The starting design is a 70-residue helical minibinder that lays its first helix across loops and strands of its target, human intraflagellar transport protein 25 homolog. All structures and binding outcomes here are computed, not measured.

Target: MRKIDLCLSSEGSEVILATSSDEKHPPENIIDGNPETFWTTTGMFPQEFIICFHKHVRIERLVIQSYFVQTLKIEKSTSKEPVDFEQWIEKDLVHTEGQLQNEEIVAHDGSATYLRFIIVSAFDHFASVHSVSAEGTVVSNLSS

Starting binder: GMTRIEYLLKKDLRMMEVFGGDEDDLADYFLQLWDNGSPEEREELRRKIEEFDFKTERGREVYAEIEEDQ

On helix 1, binder Tyr7, Met15, Val18 and Phe19 supply packing, while Lys11, Asp12 and Arg14 form salt bridges. Helix 2 reaches the target's acidic Asp22 and Glu23. Each candidate is made from the baseline, the best design so far, and compared with it.

Is the Y7F candidate predicted to be a poorer binder than the start? No, a slightly better one, and it becomes the baseline. Losing the hydroxyl removes hydrogen bonds to the backbone of target Gly43 and His125, but the ring stays against Thr42 and His125 and now meets Phe126, which may compensate.

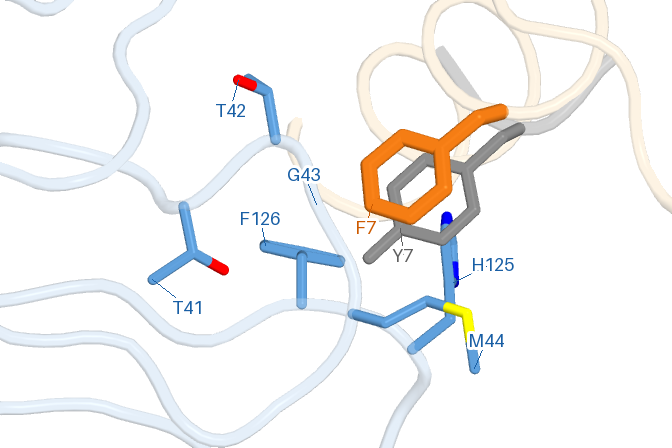
Y7F near target Thr42, Gly43, His125 and Phe126, with the old side chain gray, the new one orange and target residues blue. These views use one predicted model apiece and draw its polar contacts as dashes; the text goes by what most predictions agree on, which may be fewer bonds.

How would R14N change engagement with the target? It greatly weakens predicted engagement. Binder Arg14 forms salt bridges with target Glu97 and Asp124 and lies against Phe68 and Phe126. Short, neutral asparagine probably cannot do either job, though this candidate cannot be placed reliably.

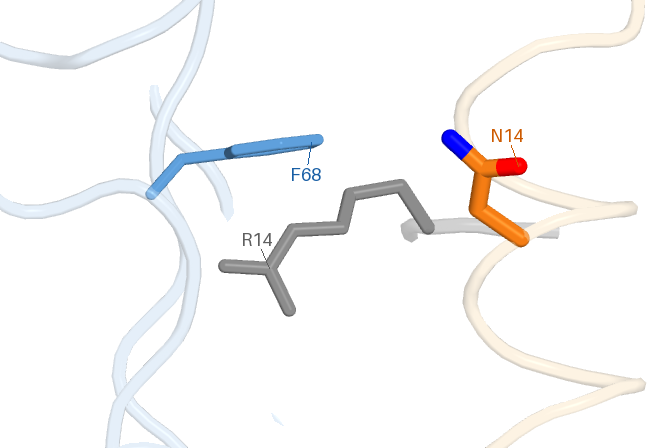
R14N near target Phe68, with the old binder laid onto the new pose.

Is K11V/R14A/V18I tolerated without loss of predicted affinity? No, much is lost. Binder Val11 and Ala14 give up the salt bridges to target Asp22, Glu97 and Asp124, and the binder shifts, although its Ile18 still meets target Tyr67. The missing charges are a plausible cause, but the edits are not separated.

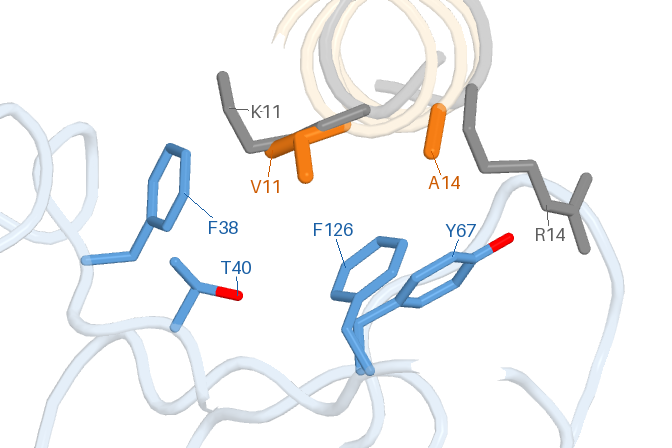
K11V and R14A near target Phe38, Tyr67 and Phe126, with the old binder overlaid on the new pose.

Is K10A expected to make a poorer binder than the baseline? Yes, a poorer one. Binder Lys10 rests against target His125, which alanine only grazes, and the backbone of binder Phe7 loses its hydrogen bond to that histidine. A longer side chain may help seat this part of the helix.

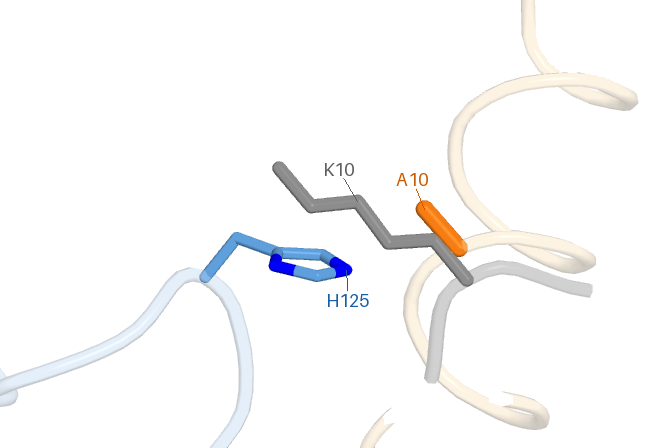
K10A beside target His125.

What would K11R do to engagement? It slightly strengthens modelled engagement and is carried forward. Arginine keeps the salt bridge to target Asp22 and adds hydrogen bonds to Thr40 and the backbone of Thr41. Its broad guanidinium group seems suited to serving several polar partners at once.

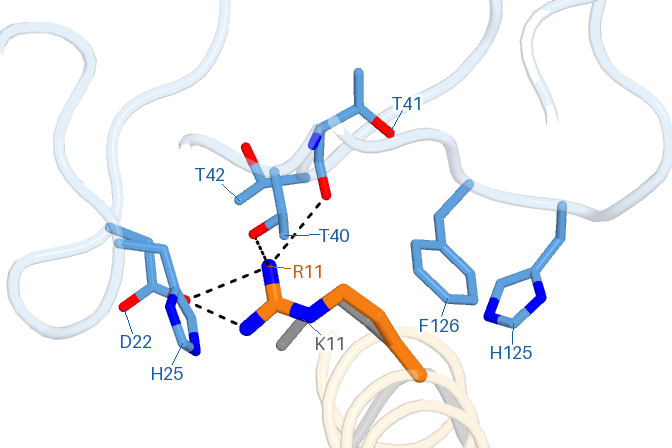
K11R among target Asp22, Thr40, Thr41 and Phe126.

Does predicted affinity survive V18W/F19E/Q32R? No, it falls steeply. In the baseline, binder Val18 touches target Tyr67, binder Phe19 nestles among target Phe38, Tyr67, Leu100 and His130, and binder Gln32 makes little contact. No dependable pose emerges for the candidate. Extra bulk and a charge on that largely nonpolar patch are both suspects.

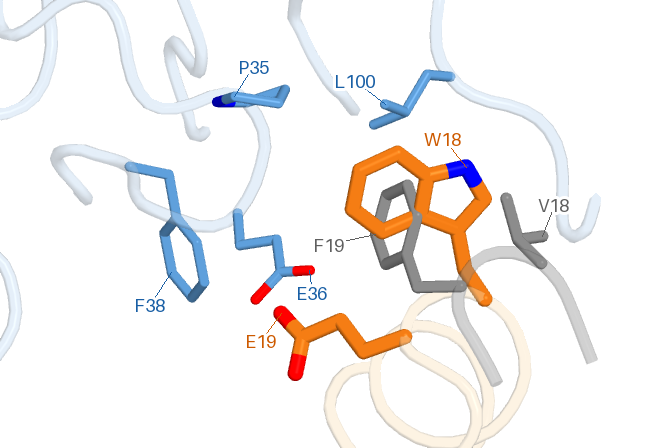
F19E and V18W with target Pro35, Glu36, Phe38 and Leu100, the old binder superimposed on the new pose.

Is the K10F/M15S candidate a poorer binder in the predictions? Yes, far poorer. Binder Lys10 had contacted target His125, and binder Met15 had covered target Phe38 and Phe126. Small, polar serine would likely leave those rings exposed, but the new placement is uncertain and either edit could be responsible.

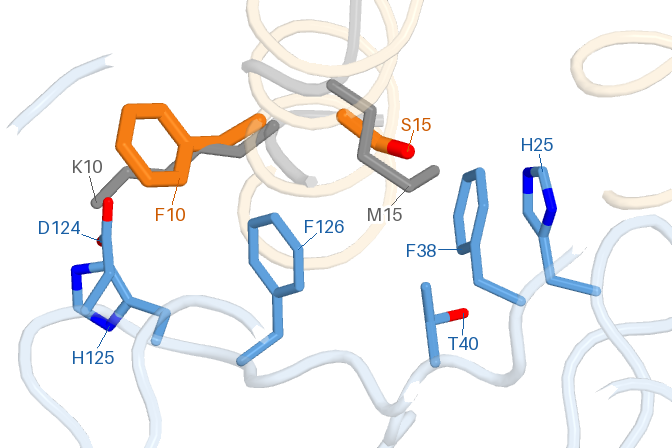
M15S and K10F near target Phe38, His125 and Phe126.

How would V18I/Q32E alter engagement? It strengthens computed engagement, and both edits enter the baseline. Binder Ile18 keeps target Tyr67 and, with its extra carbon, reaches Phe68. Binder Glu32 sits near the like charges of target Asp22 and Glu23, so the added packing is the easier explanation, though neither edit is tested alone.

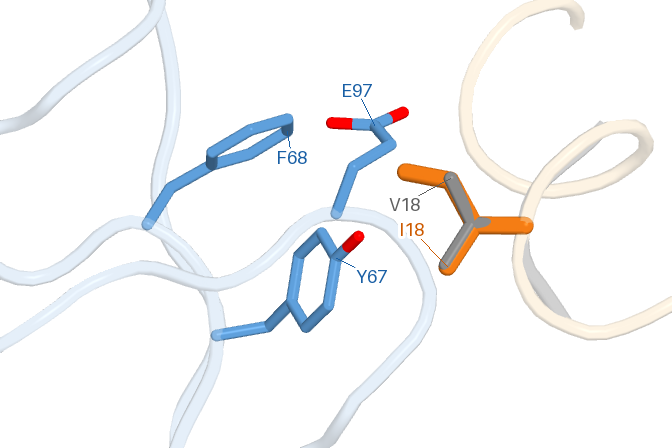
V18I beside target Tyr67, Phe68 and Glu97.

Is K10Q/E32Q/L45I tolerated without loss of modelled affinity? Yes, it is about unchanged, and the baseline stays. Binder Gln10 only brushes target His125, binder Gln32 removes a charge from beside the acidic loop, and binder position 45 makes no lasting contact either way. The effects may be small or may cancel.

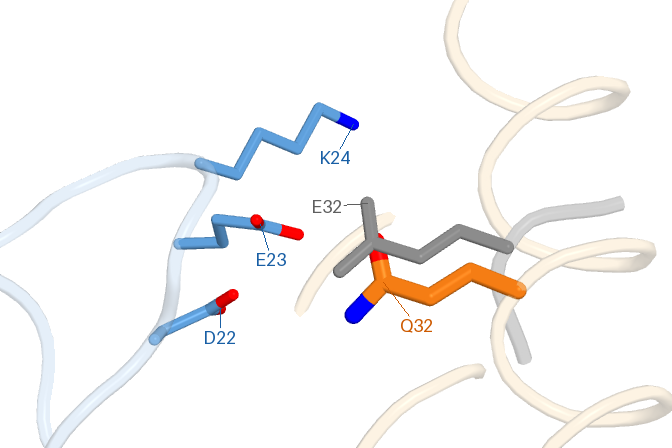
E32Q near target Asp22, Glu23 and Lys24.

Is R46K predicted to give a poorer binder? No, a roughly equivalent one, and it is not kept. Neither arginine nor lysine at this helix 3 position holds a contact with the target, and the charge is preserved.

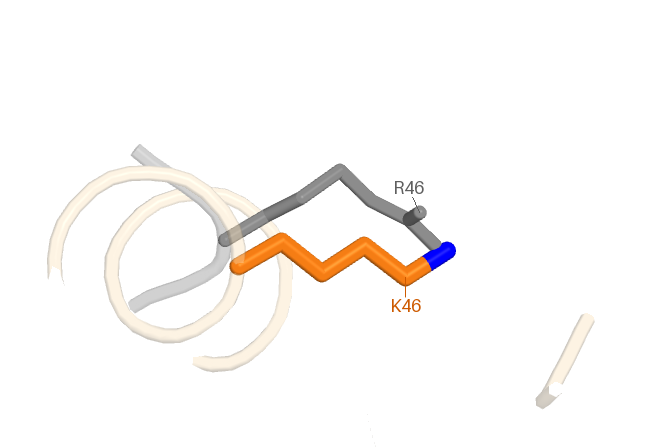
R46K, with no target residue close enough to draw.

How would E67L affect engagement? It leaves predicted engagement essentially unchanged and is set aside. This helix 4 position has no steady partner on the target before or after. Elsewhere, binder Glu32 gains hydrogen bonds to the backbone of target Glu23 and Lys24, without evident benefit.

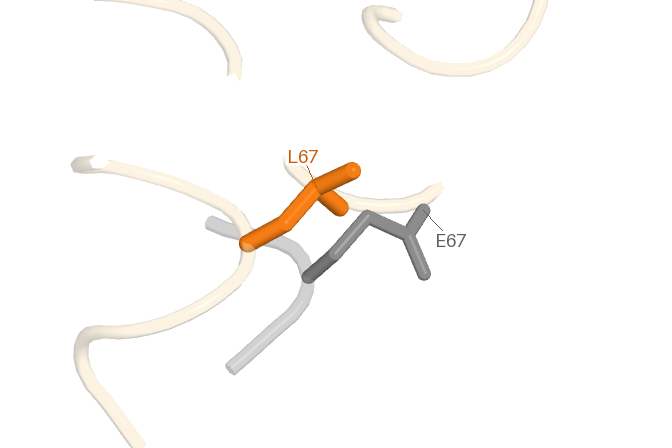
E67L, with no target residue within drawing range.

Can F7S be made without losing predicted affinity? No, the loss is large. Binder Phe7 spreads over target Thr41, Thr42, Gly43, His125 and Phe126, whereas serine retains only a hydrogen bond from its backbone to His125. An aromatic ring spanning these loops appears important.

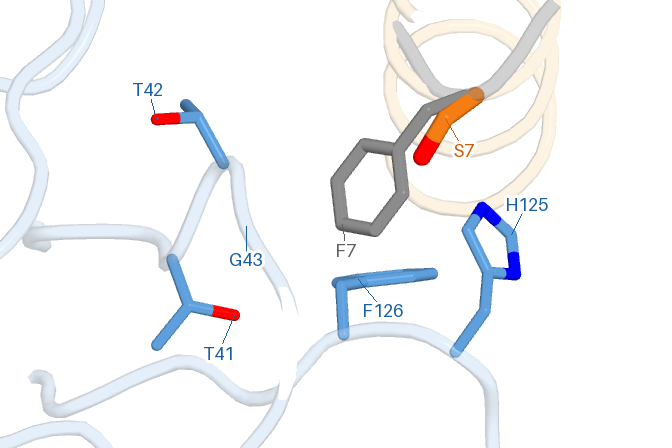
F7S near target Thr42, Gly43, His125 and Phe126.

Is the F7Y/D12Y/Y29H candidate expected to bind more poorly? No, it is predicted to bind better and becomes the baseline. Binder Tyr7 regains its hydrogen bonds to the backbone of target Gly43 and His125. Binder Tyr12 rests on target His25, giving up a salt bridge to Lys24 but removing a like charge near Asp22. Binder His29 hardly contacts the target, while binder Asp25 and Asp28 take up target Lys24. Relieved repulsion and new packing may both help, but no single edit can be credited.

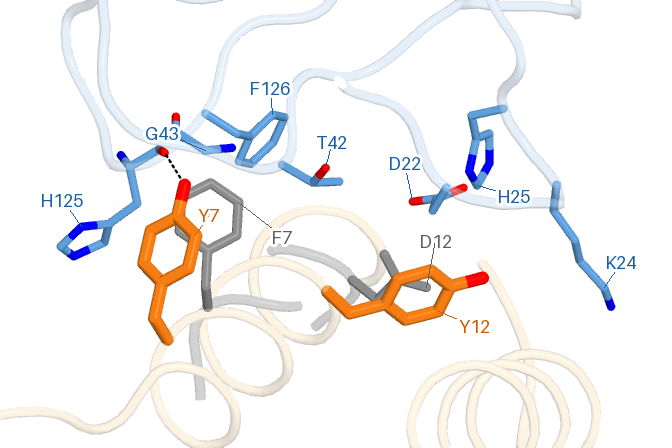
F7Y and D12Y among target Asp22, Lys24, His25, Gly43 and His125.

How would I18Q change engagement? It sharply weakens modelled engagement. Binder Gln18 still lies against target Tyr67 and Phe68 and even hydrogen-bonds to Tyr67, so the local contacts do not explain the drop. Burying a polar amide may be costly, and farther along the helix binder Tyr7 and Leu8 lose target Thr42.

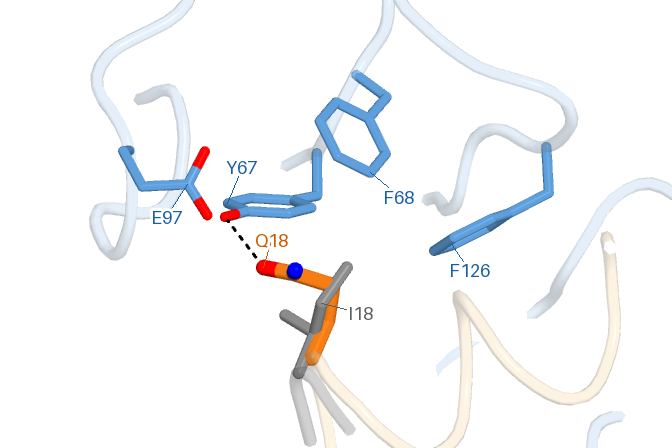
I18Q beside target Tyr67, Phe68 and Phe126.

Is E32H tolerated without loss of computed affinity? No, affinity is predicted to fall. Binder His32 still touches target Glu23 but lacks glutamate's hydrogen bond to its backbone. Binder Tyr12 also loses target His25, and binder Arg14 its bridge to target Glu97. These losses may outweigh any relief from removing a like charge.

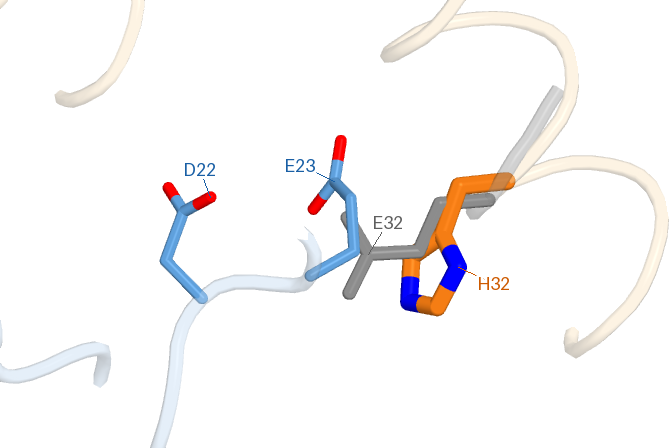
E32H beside target Asp22 and Glu23.

Is the D28E candidate modelled as a poorer binder? No, as about equivalent, so the baseline stands. Binder Asp28 on helix 2 forms a salt bridge with target Lys24, while the longer glutamate finds no stable partner. That bridge seems to contribute little.

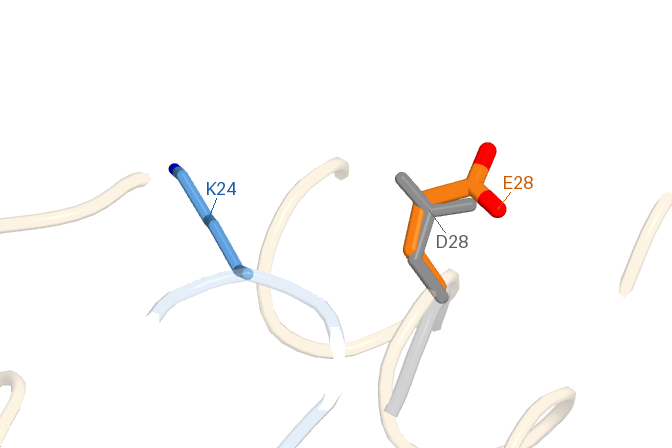
D28E near target Lys24.

What would Y7F do to engagement in this baseline? It leaves predicted engagement about the same, and tyrosine stays. Binder Phe7 remains against target Gly43 and His125 without hydrogen-bonding to their backbone, suggesting that the ring matters more than the hydroxyl.

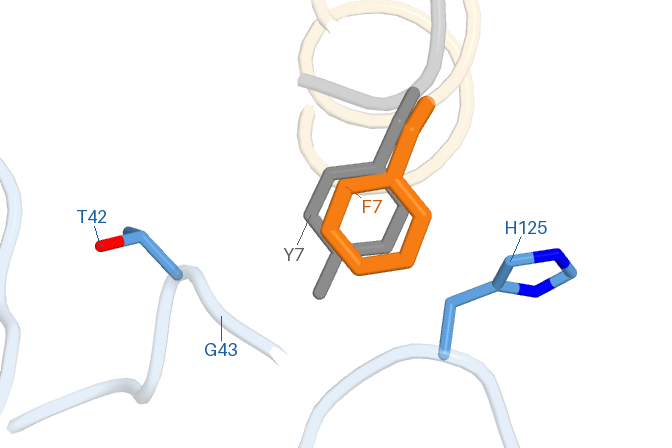
Y7F beside target Thr42, Gly43 and His125.

The best design overall carries K11R/D12Y/V18I/Y29H/Q32E, with position 7 back at its original tyrosine. It is predicted to bind far better than the start, and its interface is modelled with confidence.

Final binder: GMTRIEYLLKRYLRMMEIFGGDEDDLADHFLELWDNGSPEEREELRRKIEEFDFKTERGREVYAEIEEDQ

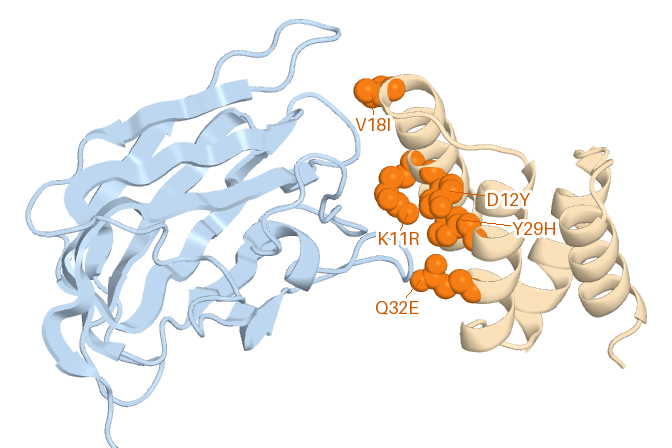
The final complex, with the target pale blue, the binder pale orange and side chains that differ from the start as orange spheres.

The predictions favor an interface carried by helix 1. Binder position 7 needs an aromatic ring, tyrosine or phenylalanine, against target His125 and the loop around Gly43. Arginine suits binder position 11, facing target Asp22 and Thr40, and position 14, facing target Glu97 and Asp124. Nonpolar binder Met15, Ile18 and Phe19 cover the target's Phe38, Tyr67, Phe68 and Phe126, although the evidence for Met15 and Phe19 comes from combined edits.

Around this core, the predictions favor a long side chain such as lysine at binder position 10, Tyr12 together with His29, and glutamate over histidine at position 32. The edits tried on helices 3 and 4 offer no gain. Above all, avoid removing the ring at position 7, replacing Arg14 with a short neutral residue, or putting polar side chains on the nonpolar face formed by positions 15, 18 and 19.